# Mutating an antibody Fv against a bacterial thioredoxin-like protein

The target was a bacterial thioredoxin-like fold domain-containing protein.

Target sequence: MDQIKIEVFSSPGCSKCQRAKEILRNMVAELEENLIDWREVNILEELNYSVKLGVLSTPAIAVNGKLVFTGLPSAKKLNAYLEQKISELN

Starting Fv, numbered sequentially along each chain: VH: QVQLQQWGAGLLKPSETLSLTCAVYGGSVSSMDWSWIRQPPGKGLEWIGEIDQDGEIDYNPSLKSRVTMSVDTSKNQFSLKVSSVTAADTAVYFCARQGPMRGSAKVWGKGTTVTVSS VL: QSVLTQPPSASGTPGQRVSISCSGSSSNLADNFVWWYQQLPGTAPKLLIFVNKHRPSGVPDRFSGSKSGTSASLAISGLRSEDEADYYCAASDLSGDNIVFGTGTKVTVL

Predicted structure:
Amino acid sequence: MDQIKIEVFSSPGCSKCQRAKEILRNMVAELEENLIDWREVNILEELNYSVKLGVLSTPAIAVNGKLVFTGLPSAKKLNAYLEQKISELN
Amino acid sequence: QVQLQQWGAGLLKPSETLSLTCAVYGGSVSSMDWSWIRQPPGKGLEWIGEIDQDGEIDYNPSLKSRVTMSVDTSKNQFSLKVSSVTAADTAVYFCARQGPMRGSAKVWGKGTTVTVSS
Amino acid sequence: QSVLTQPPSASGTPGQRVSISCSGSSSNLADNFVWWYQQLPGTAPKLLIFVNKHRPSGVPDRFSGSKSGTSASLAISGLRSEDEADYYCAASDLSGDNIVFGTGTKVTVL
């Protein structure tokens, strides 16, 4: 099954990162379909990858390997973006 | 998984306020999006409004002046009020869990029939 | 109220393919996505298709959806008597703050 790959970039002690993960976790749970494969990326543990994507601050969200949000998006903003990506799945 | 139970007064007179409640089981009312939809007898579906998990509310523009939606976290419920009802408000009213996709309502209450006398 | 127009009825015999159109405008379908709902008599609607073409788990693959421009279509292949129901398309408006349902199509199995 095709999936949208989401990465949430975080750092230690980042309260907005916890909120970003909560928003995404709730969205995945409500969707209940296996359309989203997401993970947290600790920038201190994956520094080279984070720099390659251009992550300058946390939280940041990459979708399908491209940085899309630099900062904490609203749940509505993230949902609208994901609707577009779901429409592109086969 | 999430289940919805809804209730409210089924018979109203013109000018009264319709009040419906939807209780949420198997999930938290504050962590998901919720909506109300109605269906007049023999007619199609009409979206009334939605409360998202951030507490933001969107109403159908044609109903916005008369509609109030709210959440009671202590009872794990959400509610609909429609003021100044007329016969045009006669319908079956459904509560639903709105998915992260605006049109993706997968879990619906069984409906509450509301009749406004003429 | 509704700006999504569907034919009022469609019919077929068991095993046939039935298609239901949903006609919108540049203000709702051109840059938006369509959902489809099935409503069996006396029941709440059931989500059948989301985001143009995707089926939720439990929906048979004989139901398919497509969208092009301001038009969308639901197709039911291998029609069965249990498919006799009302079908509604739905979409958001340009602002994303309002959901609009189609006028509804009654499918009859002959």
């Amino acid at each position: 099954m095709d999936q949208i790959k989401i990465e949430v970039f975080s750092s230690p002690g980042c309260s907005k990162c916890q909120r970003a993960k909560e928003i995404l976790r709730n969205m995945v749970a409500e969707l209940e379909e296996n359309l989203i494969d997401w993970r947290e990326v600790n920038i201190l543990e994956e520094l080279n990858y984070s720099v390659k994507l251009g992550v300058l601050s946390t939280p940041a969200i990459a979708v399908n390997g491209k940085l899309v949000f630099t900062g904490l998006p609203s749940a509505k903003k993230l949902n609208a973006y994901l609707e577009q990506k779901i429409s592109e799945l086969n | 998984q999430v289940q919805l139970q809804q209730w409210g007064a089924g018979l109203l007179k013109p000018s009264e306020t319709l009040s419906l409640t939807c209780a949420v089981y198997g999930g938290s009312v504050s962590s998901m999006d919720w909506s109300w939809i109605r269906q007049p007898p023999g007619k199609g579906l009409e979206w009334i409004g939605e409360i998202d998990q951030d507490g933001e509310i969107d109403y159908n523009p044609s109903l916005k002046s008369r509609v109030t939606m709210s959440v009671d976290t202590s009872k794990n419920q959400f509610s609909l009020k429609v003021s100044s009802v007329t016969a045009a408000d006669t319908a079956v009213y459904f509560c639903a869990r709105q998915g992260p996709m605006r049109g993706s309502a997968k879990v619906w209450g069984k409906g509450t029939t509301v009749t406004v006398s003429s | 109220q509704s700006v999504l127009t569907q034919p009022p009825s469609a019919s077929g015999t068991p095993g046939q393919r039935v298609s239901i159109s949903c006609s919108g405008s540049s203000s709702n379908l051109a840059d938006n996505f369509v959902w489809w709902y099935q409503q069996l008599p006396g029941t709440a609607p059931k989500l059948l298709i989301f985001v143009n073409k995707h089926r939720p788990s439990g929906v048979p693959d004989r139901f398919s959806g497509s969208k092009s421009g301001t038009s969308a279509s639901l197709a039911i292949s291998g029609l069965r008597s249990e498919d006799e129901a009302d079908y509604y398309c739905a979409a958001s408006d340009l602002s994303g703050d309002n959901i609009v349902f189609g006028t509804g199509t009654k499918v009859t199995v002959l």

The structures and binding outcomes described here are computed predictions, with no measured affinities behind them.

## Trial 1: VL V51I

VL V51I left predicted binding essentially unchanged, and the starting design remained the parent sequence. The valine, in CDR-L2, rested against I86 and S87 of a target helix. Isoleucine kept those contacts and also reached target E83. The site apparently had room for a slightly larger branched hydrocarbon but offered no reward for it.

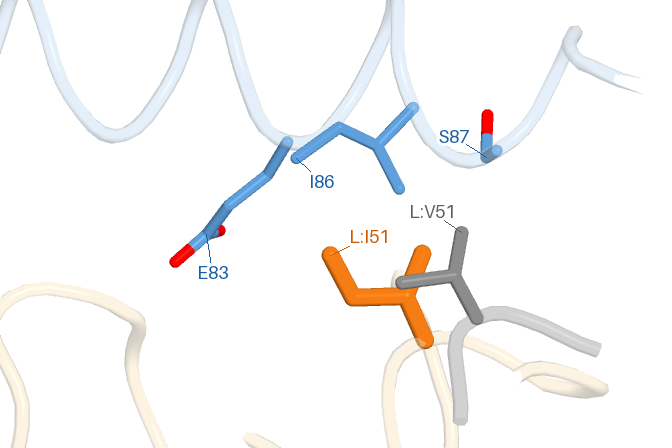
VL V51I beside target E83, I86 and S87, with the old side chain gray, the new one orange and the target residues blue. Each close-up shows one of several predicted models, with close polar atoms joined by dashes; the text counts only contacts that most of the models share.

## Trial 2: VH S31N and R97Y, VL K53Y and H54Y

Combining VH S31N and R97Y with VL K53Y and H54Y brought a large predicted loss, and none was kept. VH S31 and R97 had only grazed target N26 and E30, respectively. In CDR-L2, K53 had hydrogen-bonded to the backbone of target L89, while H54 lay against target I86 and bonded to its backbone. The variant could not be placed reliably on the target, so disruption of these CDR-L2 contacts was only one possible cause.

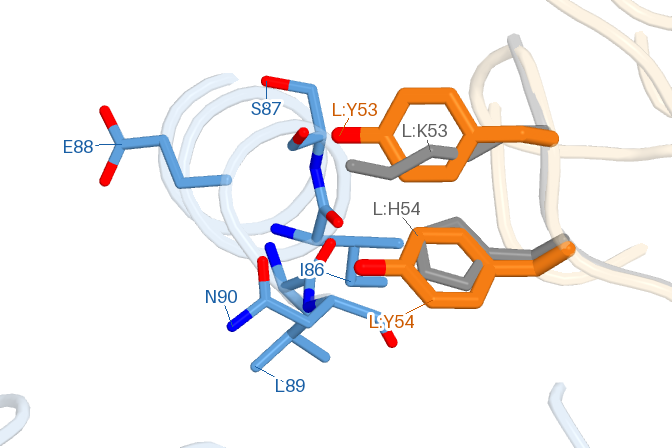
VL H54Y and K53Y, overlaid on the parent pose near target I86 through N90.

## Trial 3: VH M32R and K106N, VL F33T and V51K

The variant carrying VH M32R and K106N with VL F33T and V51K scored far below the parent sequence and was dropped. VH M32 had brushed target E30, and VH K106 had bonded to the backbone of target L31. VL F33 had covered target E83, Q84 and S87, next to the patch held by VL V51. A charged lysine facing target I86 may have been costly, but with four mutations and no dependable model of the complex, the cause stayed open.

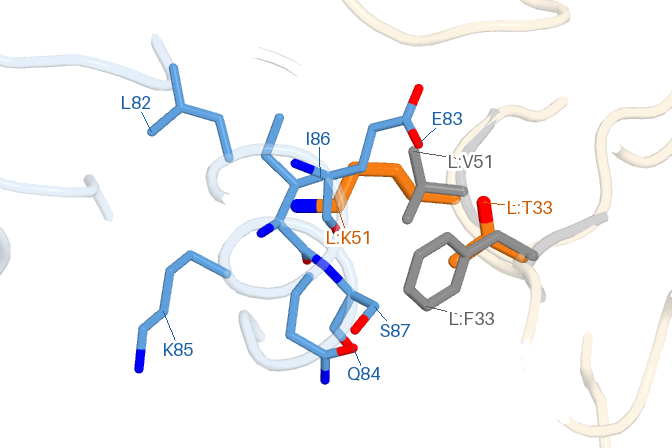
VL V51K and F33T, overlaid on the parent pose near target L82 through S87.

## Trial 4: VH P100F

VH P100F scored about level with the parent sequence, so proline stayed. In CDR-H3 it had packed against target M27 and E30. Phenylalanine lay against target N26 and M27 instead, while VH K106 picked up contact with E30. The backbone hydrogen bond from position 100 to target N79 survived, suggesting that the larger ring merely redistributed the packing.

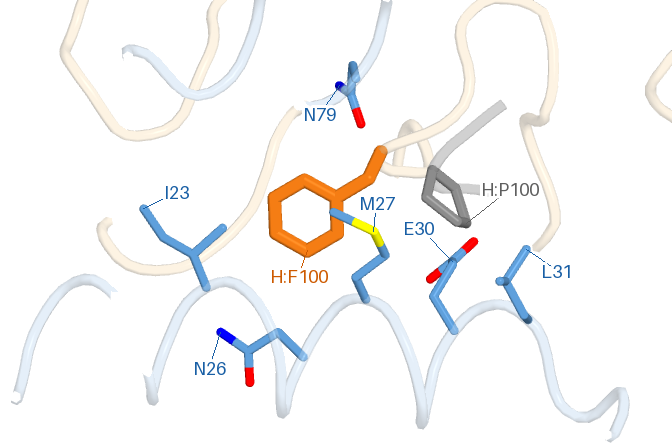
VH P100F with target I23, N26, M27, E30, L31 and N79.

## Trial 5: VL V51N

A large predicted loss followed VL V51N, and valine was retained. Where valine had sat against target I86 and S87, the asparagine variant yielded no trustworthy bound structure. The two side chains are similar in size, but burying an amide costs hydrogen bonds to water. Together with the tolerance for isoleucine, this single mutation suggested that the position needed a nonpolar surface.

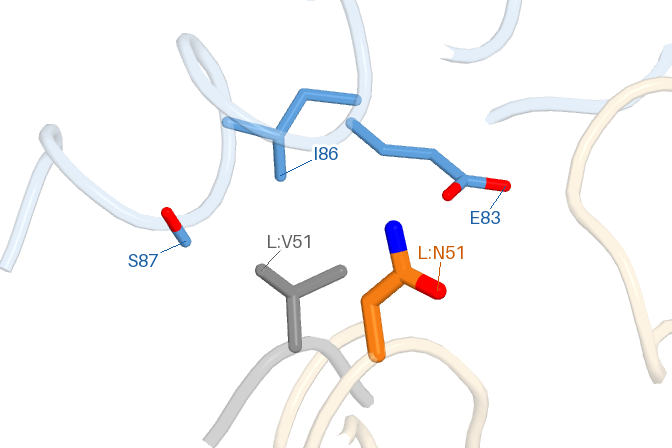
VL V51N beside target E83, I86 and S87.

## Trial 6: VL V51S and H54M

Together, VL V51S and H54M scored far below the parent sequence and were discarded. Both original residues had touched target I86, and the variant's binding geometry was uncertain. Serine offers less nonpolar surface than valine, and methionine cannot donate a side-chain hydrogen bond as histidine can. Either change could have loosened the modelled hold on I86.

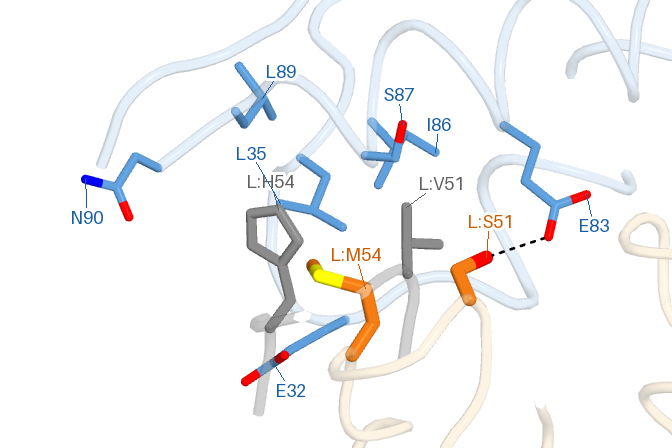
VL H54M and V51S among target residues including L35, I86, S87 and L89.

## Trial 7: VL K53Q

VL K53Q made no appreciable difference to predicted binding and was not adopted. Glutamine formed a hydrogen bond to the backbone of target L89, just as lysine had. A neutral donor seemed sufficient at this CDR-L2 position, with the positive charge adding little.

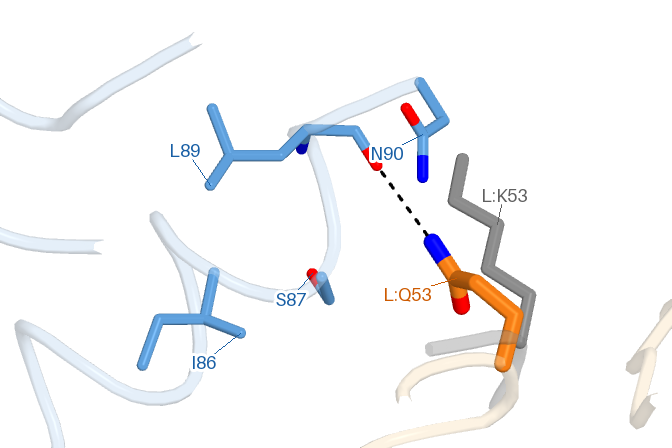
VL K53Q near target I86, S87, L89 and N90.

## Trial 8: VH S31T and R97G, VL F33A and V51Q

VH S31T and R97G, made alongside VL F33A and V51Q, produced a predicted loss, leaving the parent sequence in place. The two VH residues had made only glancing contacts, whereas both VL residues had leaned on the target helix around S87. Alanine removed an aromatic ring, and glutamine again made VL position 51 polar. No reliable complex emerged, and the individual effects could not be separated.

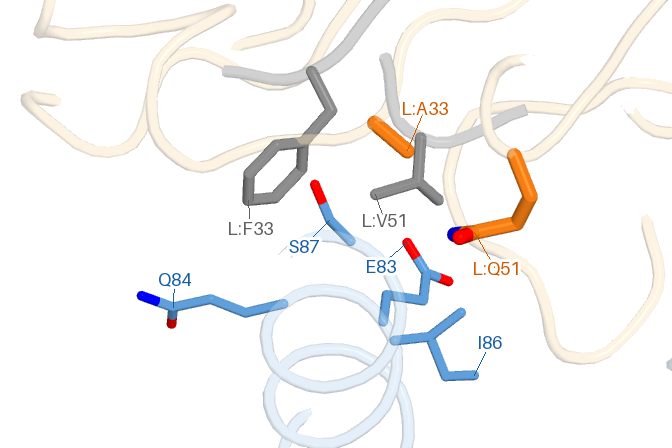
VL V51Q and F33A with target E83, Q84, I86 and S87.

## Trial 9: VL F33N

VL F33N gave a large predicted gain, and the variant became the parent sequence. The CDR-L1 phenylalanine had lain across target E83, Q84 and S87, all polar residues. Asparagine replaced that packing with a hydrogen bond to E83. Elsewhere, VH D54 gained a hydrogen bond to the backbone of target A75, and the backbone of VH R102 lost its bond to E83.

The likely explanation was that the ring had screened polar groups from water without offering them a partner, whereas the small amide could donate directly to the carboxylate.

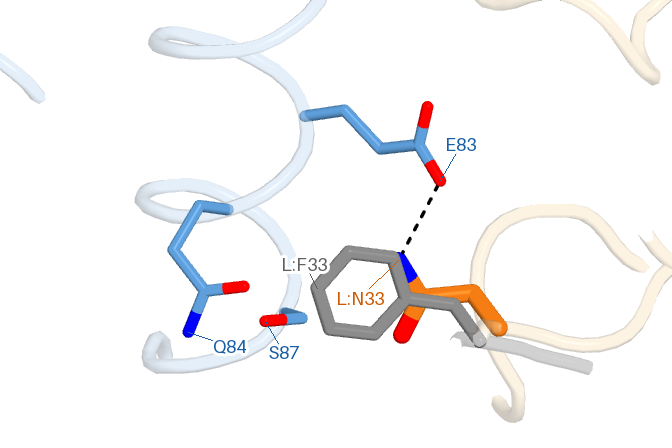
VL F33N facing target E83, Q84 and S87.

## Trial 10: VH R102S, VL V51N

Pairing VH R102S with VL V51N caused a large predicted loss, and neither was carried forward. R102, in CDR-H3, had only skimmed target N79 and E83, while VL V51 still lay against target I86 and S87. The variant had no well-defined placement. Since V51N alone had done similar damage earlier, this trial said little about R102S.

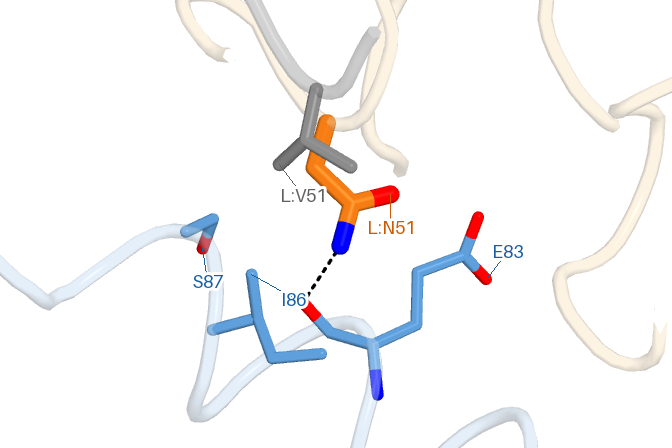
VL V51N with target E83, I86 and S87.

## Trial 11: VH M101A, VL V51D

With VH M101A and VL V51D, the design scored far below the parent sequence and was set aside. M101 had extended from CDR-H3 onto target L31, E83 and I86, with its backbone bonded to target N79. Alanine removed most of that side chain, and aspartate put a negative charge at a position facing target I86, near the acidic E83. Both were plausible liabilities, although the complex was too uncertain to show either.

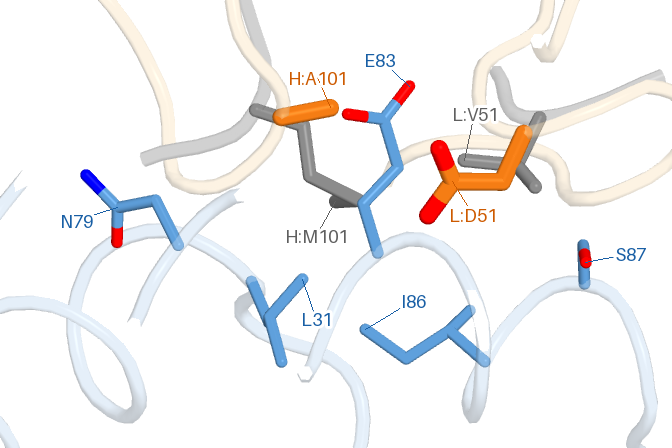
VH M101A and VL V51D with target L31, N79, E83, I86 and S87.

## Trial 12: VH Q53E, G99S and M101F, VL L29I

Predicted binding held steady under VH Q53E, G99S and M101F plus VL L29I, and the parent sequence stood. VH E53 traded glutamine's contacts with target R19, I23 and N26 for a salt bridge to R19 and packing against A75. VH S99 hydrogen-bonded to target E30, which glycine had hardly reached. VH F101 kept methionine's packing partners but lay against target N79 without the backbone bond. VL position 29 made no lasting contact in either form.

Meanwhile, VH S31 and D54 lost their hydrogen bonds to target N26 and A75. The gains and losses may have cancelled.

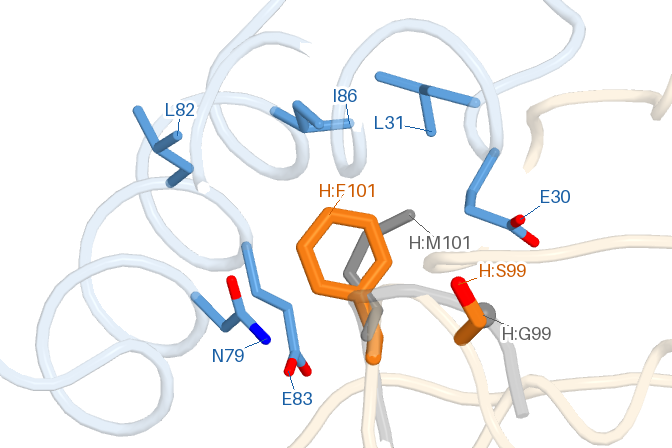
VH M101F and G99S with target E30, L31, N79, L82, E83 and I86.

## Trial 13: VL K53Y

VL K53Y scored on a par with the parent sequence, and lysine stayed. Tyrosine preserved the hydrogen bond to the backbone of target L89 and added one to that of S87, without evident benefit. Lysine, glutamine and tyrosine had all served here, consistent with a site open to donors of quite different shapes.

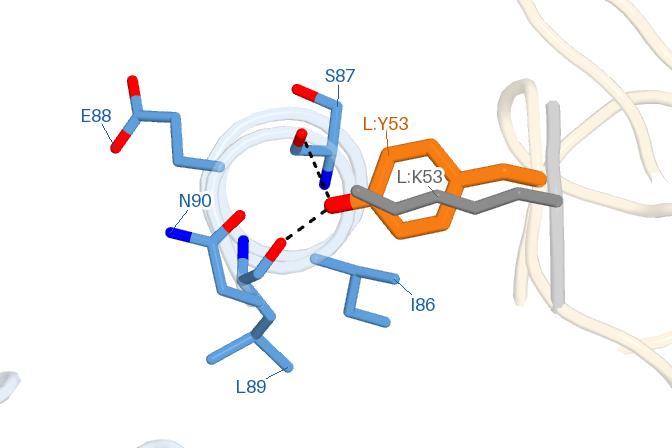
VL K53Y beside target I86 through N90.

## Trial 14: VH S31K, G55L and M101F, VL L94S

VH S31K, G55L and M101F with VL L94S yielded a predicted gain, and all four entered the parent sequence. VH F101 gave up the backbone bond to target N79 but packed against L31, N79, L82, E83 and I86, a broader patch than methionine had covered. Nearby, VL F50, V51 and H54 gained contacts with target L31, E83 and L35, respectively.

The other three new residues made no steady contact, and VH positions 31 and 53 lost their hydrogen bonds to target N26. VH Q53 also let go of target R19 and I23. Closer packing around F101 was a reasonable explanation, but M101F had also appeared in a neutral combination and could not take the credit alone.

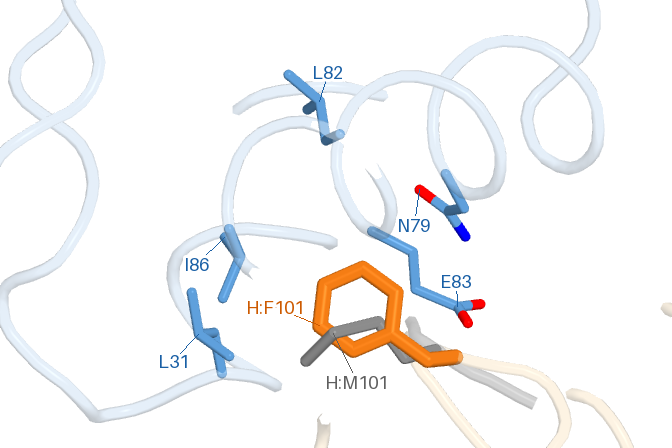
VH M101F among target L31, N79, L82, E83 and I86.

## Trial 15: VH M32Y and Q53K

The pair VH M32Y and Q53K scored above the parent sequence and replaced it. In CDR-H1, tyrosine settled against target E30, which methionine had scarcely touched. In CDR-H2, lysine formed a salt bridge with the same glutamate, where glutamine had merely brushed target A75. VH R97 lost its own salt bridge to E30, and VL S57 gained a hydrogen bond to target E33. Giving E30 both an aromatic neighbour and a new charge partner probably helped, though neither mutation was tested alone.

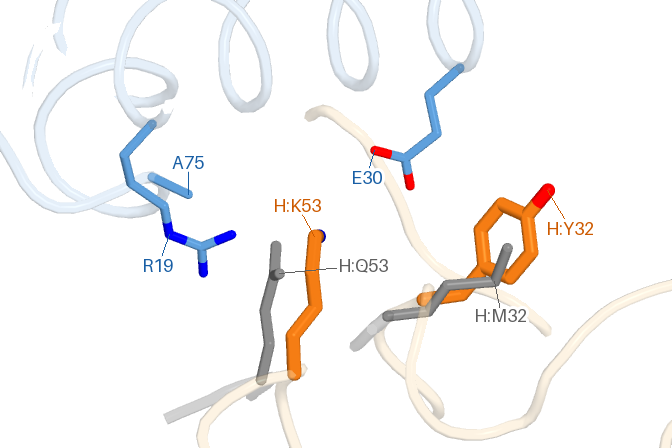
VH M32Y and Q53K with target R19, E30 and A75.

## Trial 16: VL F50R

VL F50R led to a large predicted loss and was rejected. This framework phenylalanine had covered target L31, E33 and L35. Arginine kept only L31 among these, while bonding to the backbone of target E30. VH K106 also lost its bond to the target L31 backbone and its salt bridge to E33, and the VL S57 backbone lost its bond to E33. A flexible, charged side chain appeared to be a poor substitute for a ring that met two leucines and supported the polar contacts around it.

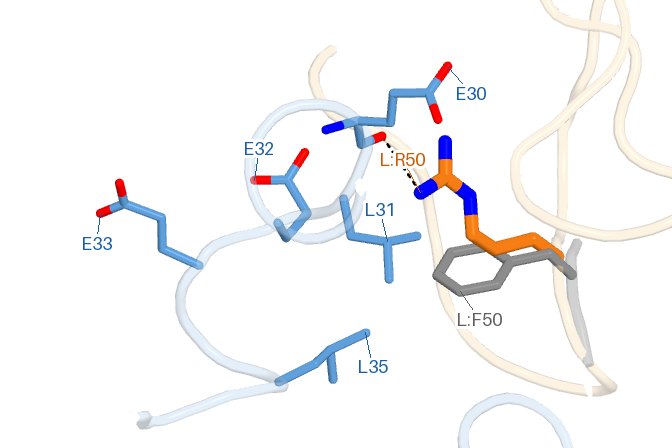
VL F50R with target E30, L31, E32, E33 and L35.

## Trial 17: VH F101Y

VH F101Y scored below the parent sequence, so phenylalanine remained. Tyrosine still touched target N79, E83 and I86 but no longer L31 or L82, and VL S57 lost a hydrogen bond to target E33. The added hydroxyl probably suited the leucine-lined site poorly, shifting the ring away from its most nonpolar part.

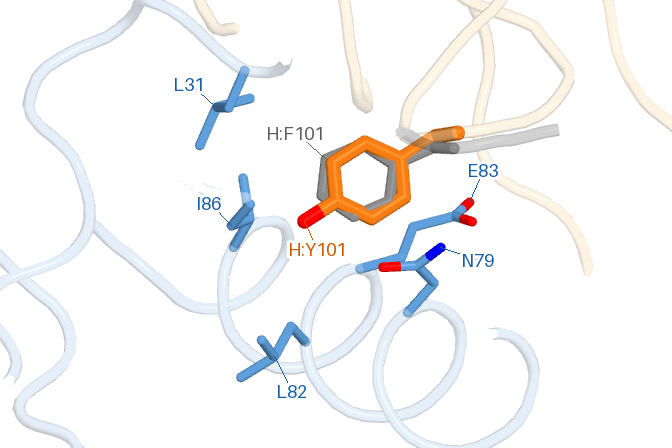
VH F101Y among target L31, N79, L82, E83 and I86.

## Trial 18: VH D58N

VH D58N was neutral in the prediction and was not kept. Removing this CDR-H2 charge broke the salt bridge with target K76, and asparagine found no steady partner. However, VH D52 and E56 both formed salt bridges to K76, and the like charge of VH R102 no longer sat close to it. The neighbouring acids apparently compensated.

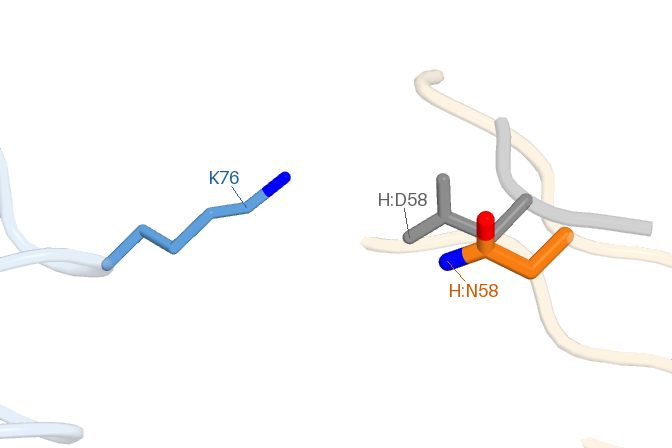
VH D58N beside target K76.

## The final design

The best design came from trial 15 and scored far above the start in predicted binding. It carried VH S31K, M32Y, Q53K, G55L and M101F, together with VL F33N and L94S.

Final sequence: VH: QVQLQQWGAGLLKPSETLSLTCAVYGGSVSKYDWSWIRQPPGKGLEWIGEIDKDLEIDYNPSLKSRVTMSVDTSKNQFSLKVSSVTAADTAVYFCARQGPFRGSAKVWGKGTTVTVSS VL: QSVLTQPPSASGTPGQRVSISCSGSSSNLADNNVWWYQQLPGTAPKLLIFVNKHRPSGVPDRFSGSKSGTSASLAISGLRSEDEADYYCAASDSSGDNIVFGTGTKVTVL

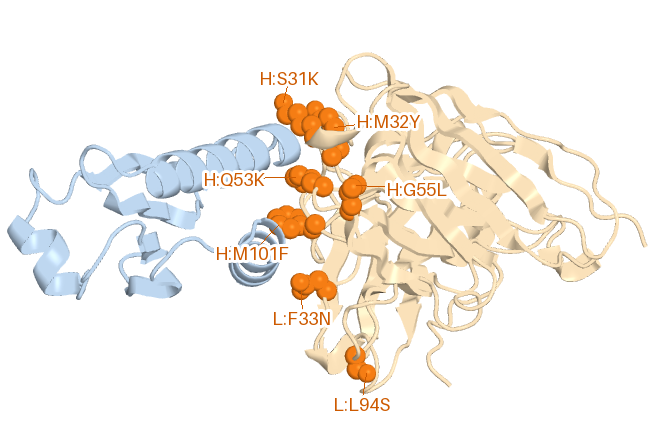
The whole final complex, with the target pale blue, the binder pale orange and the side chains that differ from the start as orange spheres.

## What the target wanted from a binder

The predictions favored nonpolar side chains against target L31, L35, L82 and I86: phenylalanine at VH 101 and VL 50, and valine or isoleucine at VL 51. VL H54 added packing and a bond to the target backbone there.

Around that patch, they favored polar partners for the target's glutamates. The clearest single gain came from a small amide at VL 33 bonding to target E83. Target E30 was best served by tyrosine at VH 32 together with lysine at VH 53, while VH K106 and VL S57 engaged target E33. There was more freedom at VL 53, which accepted several hydrogen-bond donors, at VH 100, which took proline or phenylalanine, and in the choice of CDR-H2 acid facing target K76.

The choices to avoid, by these predictions, were arginine at VL 50, a ring hydroxyl at VH 101, phenylalanine over the polar surface facing VL 33, and polar or charged residues at VL 51, where every variant carrying one scored below its parent sequence.